# Antibody Fv swaps against a YCII-related domain

The target is a YCII-related domain-containing protein from Phycisphaerae. Its site spans two helical stretches and nearby loop residues, including the N-terminus.

Target sequence: MPQFICFLEPSRPDLPENPSASETSAIDAHFAYYQKLLDKGSLHLAGRTHEPPYVGIMIYEAPTKEDAISIAAQDPAITKGVLKARVQVFQTALKQGD

Starting Fv: VH: DVQLQESGPSLVKPSQTLSLTCSVTGDSITKGFWSWIRKFPGNRLEYMGYVFSNGKTNYNPSLKSRISITRDTSKNQYYLDLNSVTTEDTATYYCANGFFHYWGQGTLVTVSA VL: DIVLTQSPATLSVTPGNSVSLSCRASQSVGRFLHWYQQKSHESPRLLIKFASTRLSGIPSRFSGSGSGTDFTLSINSVETEDFGMYFCQQDLYDPDTFGGGTKLEIK

Co-folded model of the target and the binder:
């Protein structure tokens, strides 16, 4: 199944350091959303930077790029405008083995 | 192979709590997600909720005030509690795993006075 | 909630003939639509994932098609072991939802 990378950026630069209550709630829902994808086997890796520039990444599978975009569009952080998403086709070149 | 088996009472009185156990063998419940699904008379299926690998839960909003899903990783079991049942909760209850690839055999629970 | 409408509710067929089962979603679910079979006294079995991907061990007479809102499960040359209930399920939107089912029965 094809792989994709989603780049996630805060909609405002100060968000990771000073989130509002509604933004915190959206980020909690966002984490739960990707936990479901991980447990279903679609999500391979998720992470973020802990210093500016703040960027999150998700590496995941979907049948097509259109489907990968639909997955990102259903992320609560995207639907509430807390994060912005950009989805690209991805190919793993090297990975540490288990 | 992964095997799931439901256990619990087959008869529950209205207003009581329906409590079921899913016993899992062949894999750890700390991997993937583990769900409860029910099938009403007339063959309608309803997704009830699940517990994630990290122990957090997600519930169908239609049940949110009444449902609790918990687990005991040392016994490799997870549980369903459905509060304040009525006759409309009469159904066959299934536990299921993964992408619903592995299902238990189902257990019929009748709610009647 | 996403409503999945399956039609027909009951489909009578003579073994050897081909059939198509319909599932329509209340809004687009992309390819996040999956098909299950449940025979009498058995648990559901996943047949097709992502609209058209047959699981290992599922006979090639089963095939799925569609995307968005309109989906079809096709069974070419129905065999006696194929009779039972068929359900579609979507998992793009929370909560996951199932269709009402199509009963495939012998004519």
């Amino acid at each position: 199944m094809p792989q994709f990378i989603c780049f996630l950026e805060p909609s405002r630069p100060d968000l990771p350091e000073n989130p509002s209550a509604s933004e915190t709630s959206a980020i909690d829902a966002h984490f739960a959303y990707y936990q479901k994808l991980l447990d279903k086997g679609s999500l391979h890796l998720a992470g973020r930077t802990h210093e500016p520039p703040y960027v999150g990444i998700m590496i995941y599978e979907a049948p097509t790029k259109e489907d990968a975009i639909s997955i990102a569009a259903q992320d609560p952080a995207i639907t509430k405008g807390v994060l912005k998403a950009r989805v690209q086709v991805f190919q793993t070149a090297l990975k540490q083995g288990d | 192979d992964v095997q799931l088996q439901e256990s619990g009472p087959s008869l529950v009185k209205p207003s009581q709590t329906l409590s079921l156990t899913c016993s899992v063998t062949g894999d750890s419940i700390t991997k993937g997600f583990w769900s409860w699904i029910r099938k009403f008379p007339g063959n309608r299926l309803e997704y009830m909720g699940y517990v994630f690998s990290n122990g957090k839960t997600n519930y169908n909003p239609s049940l949110k005030s009444r449902i609790s899903i918990t687990r005991d990783t040392s016994k490799n079991q997870y549980y369903l509690d459905l509060n304040s049942v009525t006759t409309e909760d009469t159904a066959t209850y299934y536990c299921a795993n993964g992408f619903f690839h592995y299902w238990g055999q189902g257990t019929l629970v009748t709610v009647s006075a | 909630d996403i409503v999945l409408t399956q039609s027909p509710a009951t489909l009578s067929v003579t073994p050897g003939n081909s059939v198509s089962l319909s599932c329509r979603a209340s809004q687009s679910v992309g390819r996040f639509l999956h098909w299950y079979q449940q025979k009498s006294h058995e648990s559901p079995r996943l047949l097709i994932k992502f609209a058209s991907t047959r699981l290992s061990g599922i006979p090639s007479r089963f095939s799925g098609s569609g995307s968005g809102t309109d989906f079809t499960l096709s069974i070419n040359s129905v065999e006696t072991e194929d009779f039972g209930m068929y359900f579609c399920q979507q998992d793009l939107y929370d909560p996951d939802t199932f269709g009402g089912g199509t009963k495939l029965e012998i004519k």

Every structure and binding outcome here comes from computation, not experiment. Binder residues carry HC (heavy chain) or LC (light chain), and unprefixed residues are the target's. Numbering is sequential along each chain. The parent is the best design so far.

At the start, HC loops cover Q35, K36, D39 and K40, and LC aspartates pair with those lysines. Other LC residues rest on M1, P63, D67, S70, I71 and Q74.

## Around P63, D67 and D39

Against the starting parent, LC F50L + LC D96G is predicted to be worse. The swaps remove a ring lying on M1 and P63 and a salt bridge to K36. The mutant has no reliable placement, and either loss could be responsible.

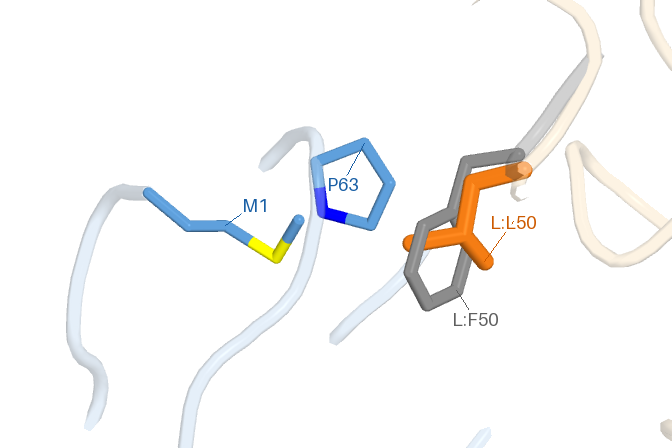
LC F50L overlaid on the parent's pose by M1 and P63, with the old side chain gray, the new orange and target residues blue. Only one of the repeated predictions is pictured each time, with dashes for its possible hydrogen bonds; the description keeps to bonds found in a majority of the models.

Following LC F32H, the modelled complex is less stable. The phenylalanine packs against D67 and I71, whereas the mutant cannot be placed with confidence. The more polar histidine probably suits the hydrophobic I71 less well.

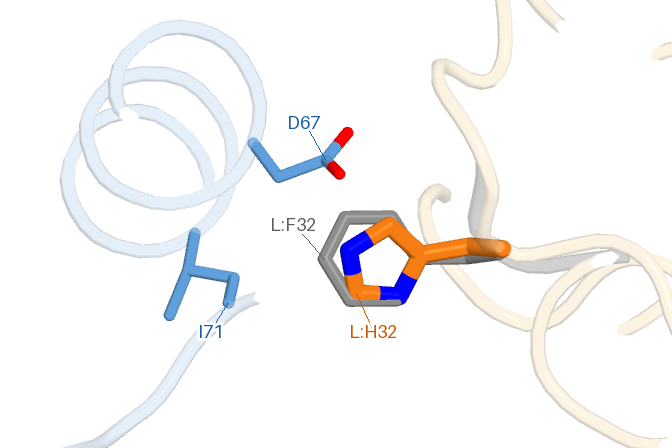
LC F32H beside D67 and I71.

After HC G32D, the binder is expected to lose affinity. The glycine only grazes D39, and the mutant's pose is uncertain. A new carboxylate may be repelled by that aspartate.

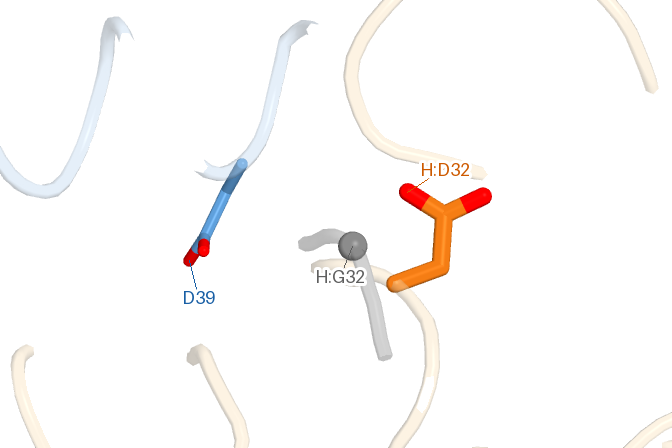
HC G32D overlaid on the parent's pose near D39.

LC R31S computes as better and becomes the parent. Arginine lies against P63 and D67, with a backbone hydrogen bond to D67. Serine keeps that bond and the P63 contact, and trades the D67 packing for further hydrogen bonding. A short hydroxyl seems to fit this carboxylate better than a long, flexible cation.

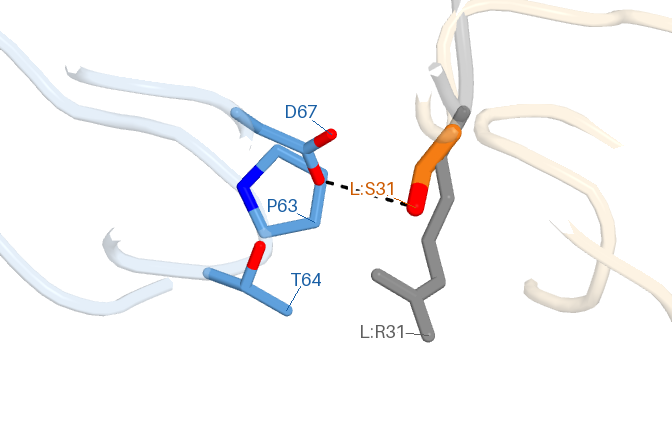
LC R31S with P63, T64 and D67.

Following LC S31R + LC L92K, the predicted complex is far less stable, with no dependable pose. The reversion removes the hydroxyl at D67, and lysine replaces a leucine resting on S70 and Q74. This is simply the starting Fv with LC L92K, which suggests that the leucine's packing matters.

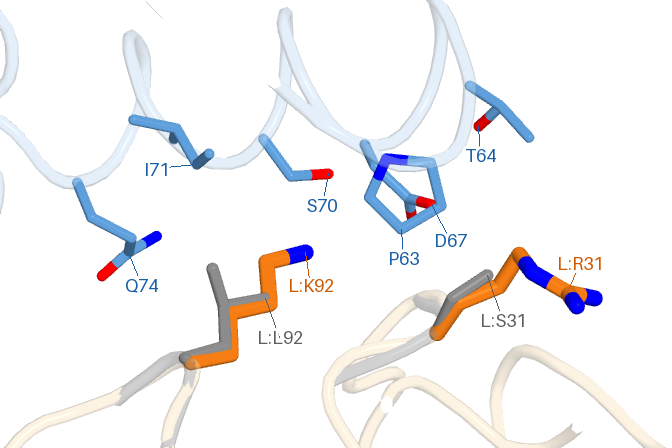
LC S31R + LC L92K overlaid on the parent's pose near P63, D67, S70 and Q74.

After LC S31R + LC F50V, a large affinity loss is expected, and the placement is again unresolved. Only the valine distinguishes this mutant from the start. It is probably too short to cover M1 and P63 as the ring does.

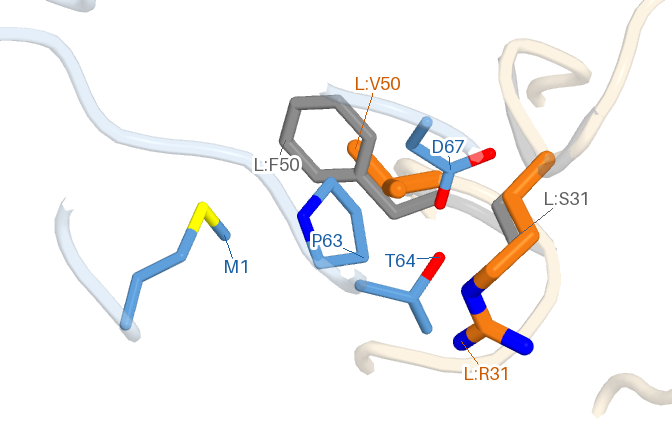
LC S31R + LC F50V overlaid on the parent's pose near M1, P63 and D67.

## The helix from Q35 to K40

HC F99E + LC Y93Q is predicted to beat the parent, and both swaps carry forward. Glutamate takes over the phenylalanine's packing on K40, and glutamine the tyrosine's on Q74. An acid near lysine plausibly helps, but no new salt bridge appears and neither swap is tested alone.

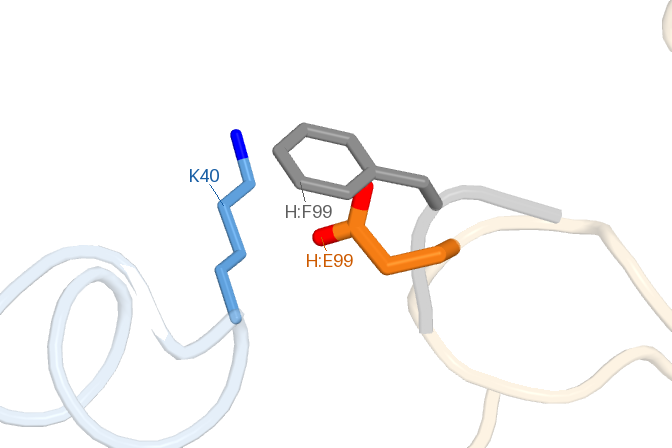
HC F99E beside K40.

Following HC N54Y + LC F50Y + LC D91R, the modelled complex is far less stable and has no clear pose. The swaps remove an amide hydrogen-bonded to Q35, add a hydroxyl to the ring on M1 and P63, and reverse a charge paired with K40. The reversal is the likeliest culprit, though it isn't isolated.

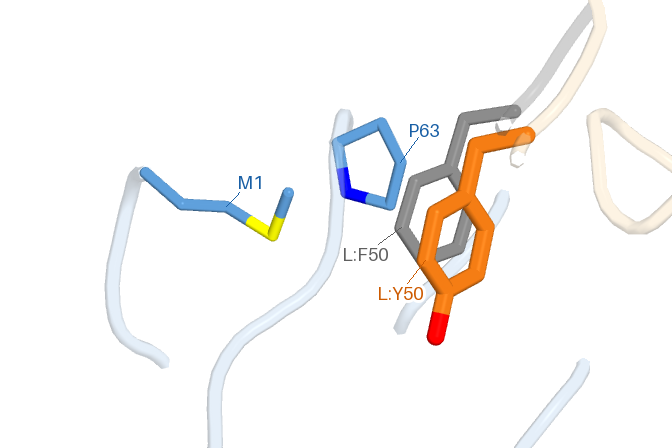
LC F50Y beside M1 and P63.

After HC G32Q + LC D94R, predicted affinity falls. Glutamine brushes D39 as glycine does, and HC F52 gains packing there. The arginine, however, gives up the aspartate's salt bridge to K36 and finds no steady partner, which probably outweighs that gain.

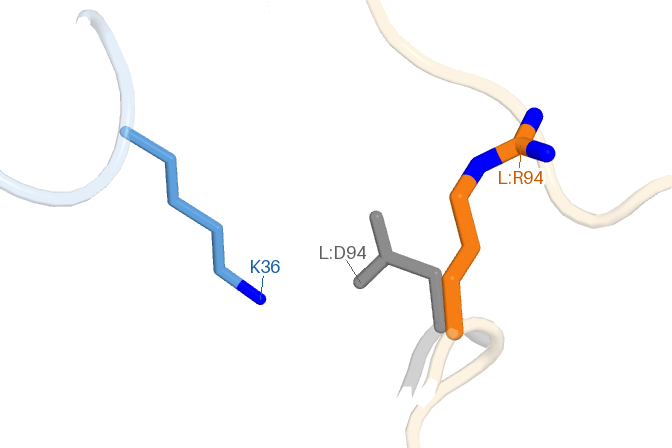
LC D94R near K36.

HC F33D + LC D94R computes as far worse than the parent, with no trustworthy placement. Besides removing the same partner for K36, it replaces a ring lying across D39 and K40 with a short acid that D39 may repel.

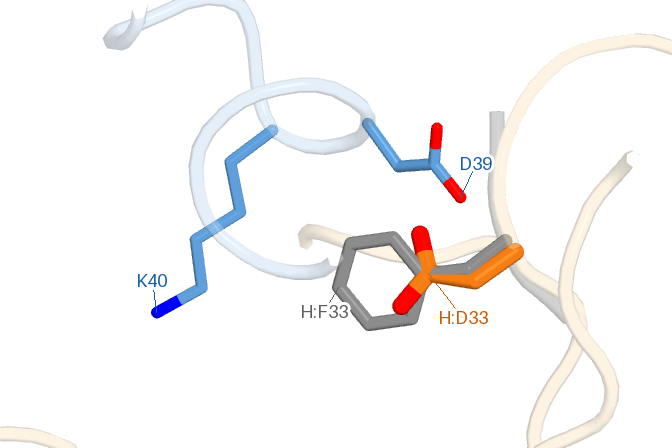
HC F33D overlaid on the parent's pose by D39 and K40.

Following HC S53I + LC F50N, predicted stability drops sharply and the pose is uncertain. Isoleucine lacks the hydroxyl that lets serine hydrogen-bond to Q35 and D39, while asparagine offers M1 and P63 little hydrophobic surface. Both patches may suffer.

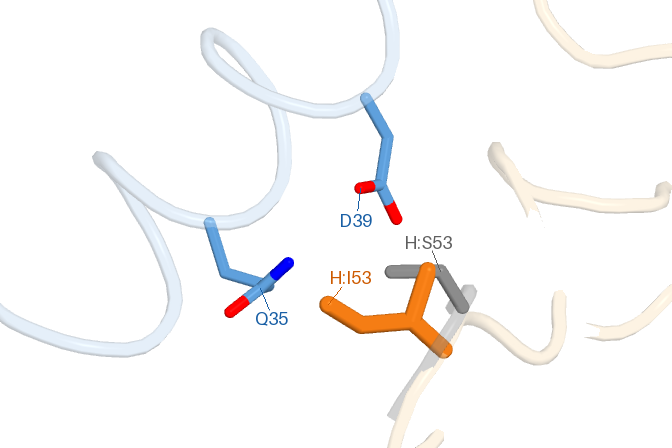
HC S53I overlaid on the parent's pose by Q35 and D39.

After HC F33L + LC D96E, the binder is expected to gain affinity, making this the new parent. Leucine still packs against D39 and K40, so a ring isn't required there. The aspartate pairs only with K36, while glutamate bridges K36 and K40. Its extra methylene may explain the gain, though the leucine could contribute.

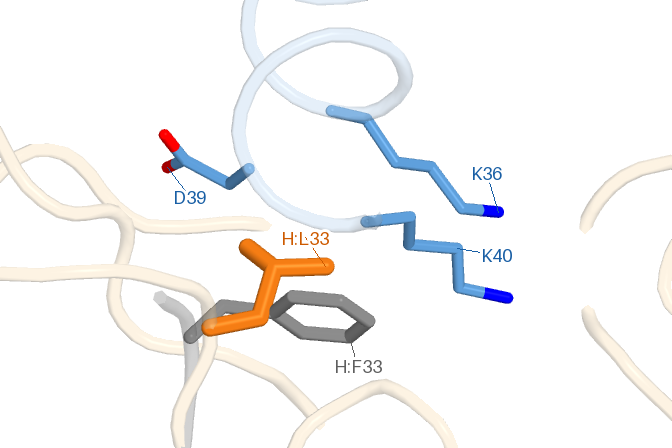
HC F33L with K36, D39 and K40.

## The rim near M1

HC T57A + HC F100L + LC T53Q is predicted to improve on the parent and replaces it. None of the old residues has steady target contact, and of the new ones only LC Q53 skims M1. Elsewhere, HC F52 gains packing on A32 and LC Q93 hydrogen-bonds to Q74, while HC N54 lets go of Q35. The effect may be indirect, and the contacts don't show which swap is responsible.

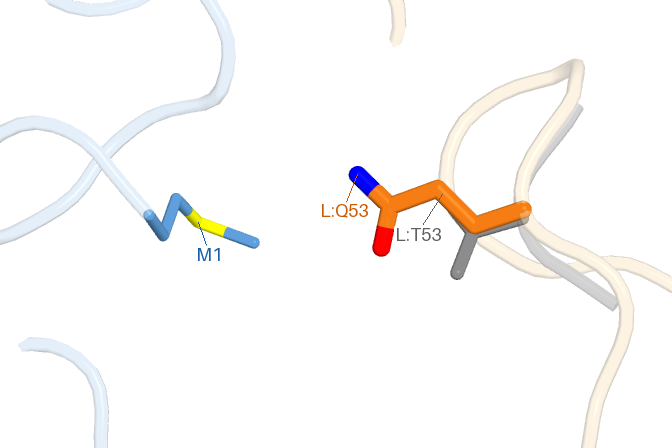
LC T53Q near M1.

## K36, K40 and their surroundings

Following HC L33R + LC D94E, the computed complex is far less stable, without a settled pose. The parent's leucine now touches K36, D39 and K40, so arginine would put positive charge beside the lysines. That looks more disruptive than lengthening the acid paired with K36, but the effects can't be separated.

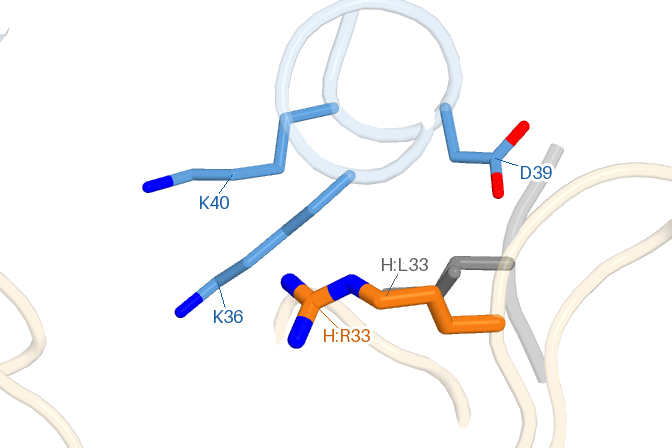
HC L33R with K36, D39 and K40.

After LC D94Y, a loss of affinity is predicted. The salt bridge to K36 gives way to a glancing touch. HC E99 also loses its packing on K40, LC E96 its bridge to K40, and LC Q93 its hydrogen bond to Q74. The aspartate apparently helps seat the wider interface.

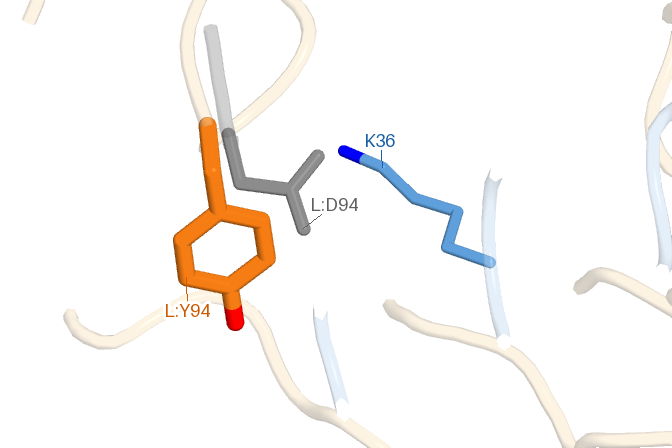
LC D94Y near K36.

HC Y50D + LC Q53F computes as about equal to the parent, which stays. Tyrosine's packing on K36 becomes a salt bridge, the faint M1 contact disappears, and HC N54 regains its hydrogen bond to Q35. These gains and losses may cancel.

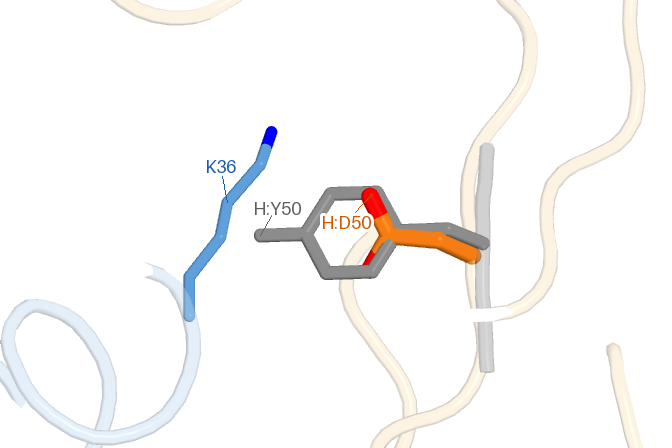
HC Y50D beside K36.

Following HC Y50I + HC E99V + LC G30N, the modelled complex is much less stable and cannot be placed reliably. The swaps remove the ring on K36 and the acid against K40, and add a side chain where glycine just reaches D67. Lost packing, lost charge or crowding could each contribute.

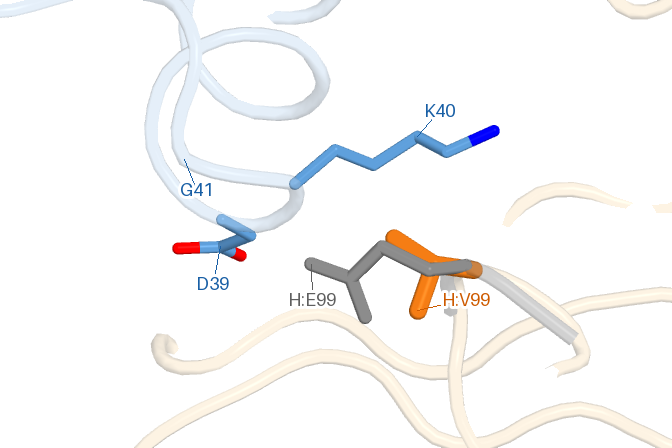
HC E99V overlaid on the parent's pose by D39, K40 and G41.

After HC L33K + LC S31R + LC L92H, expected affinity falls steeply and no clear pose emerges. Lysine lands near K36 and K40, the hydroxyl at D67 goes, and histidine replaces the leucine on S70 and Q74. Each resembles a swap from an earlier losing mutant, so the blame may be shared.

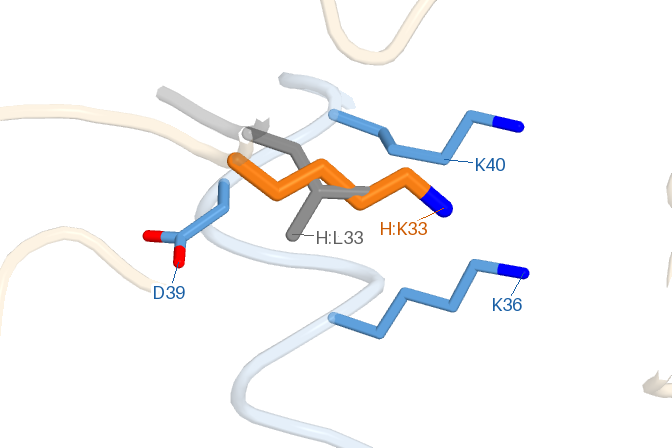
HC L33K overlaid on the parent's pose by K36, D39 and K40.

## The whole interface

The best design carries HC F33L + HC T57A + HC F99E + HC F100L and LC R31S + LC T53Q + LC Y93Q + LC D96E. It is predicted to be far better than the start, with a confidently modelled interface.

Final Fv: VH: DVQLQESGPSLVKPSQTLSLTCSVTGDSITKGLWSWIRKFPGNRLEYMGYVFSNGKANYNPSLKSRISITRDTSKNQYYLDLNSVTTEDTATYYCANGELHYWGQGTLVTVSA VL: DIVLTQSPATLSVTPGNSVSLSCRASQSVGSFLHWYQQKSHESPRLLIKFASQRLSGIPSRFSGSGSGTDFTLSINSVETEDFGMYFCQQDLQDPETFGGGTKLEIK

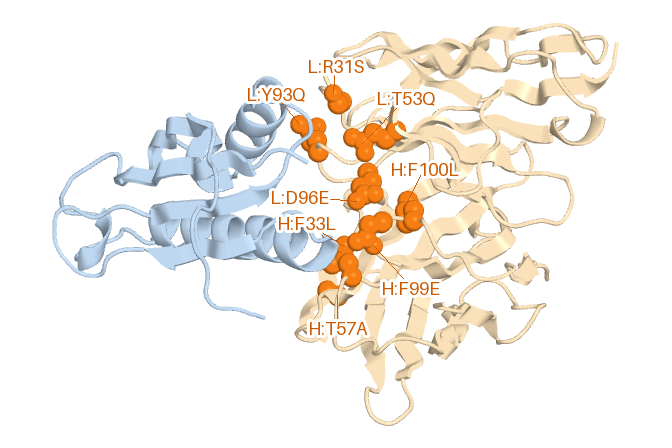
The final complex, with the target pale blue, the binder pale orange and side chains that differ from the start as orange spheres.

The predictions favor acids around K36 and K40: LC D91, LC D94 and LC E96 form salt bridges, while HC E99 packs against K40 and the HC G98 backbone hydrogen-bonds to it. Beside the target's aspartates they favor small hydroxyls, with HC S53 at Q35 and D39 and LC S31 at D67. The amide of LC Q93 suits Q74.

For packing, they favor leucines at HC 33 and LC 92, and rings at LC 32 on I71, LC 50 on M1 and P63, and HC 52 along A32 to K36, though that last position is never varied. HC 50 appears able to meet K36 with either tyrosine or aspartate.

They disfavor cations near the lysines, acids crowding D39, and smaller or more polar replacements for the LC rings and leucine. Much of that evidence comes from combined swaps, so the clearest predicted preferences are for LC S31, LC F32, LC D94 and HC G32 over the alternatives compared singly.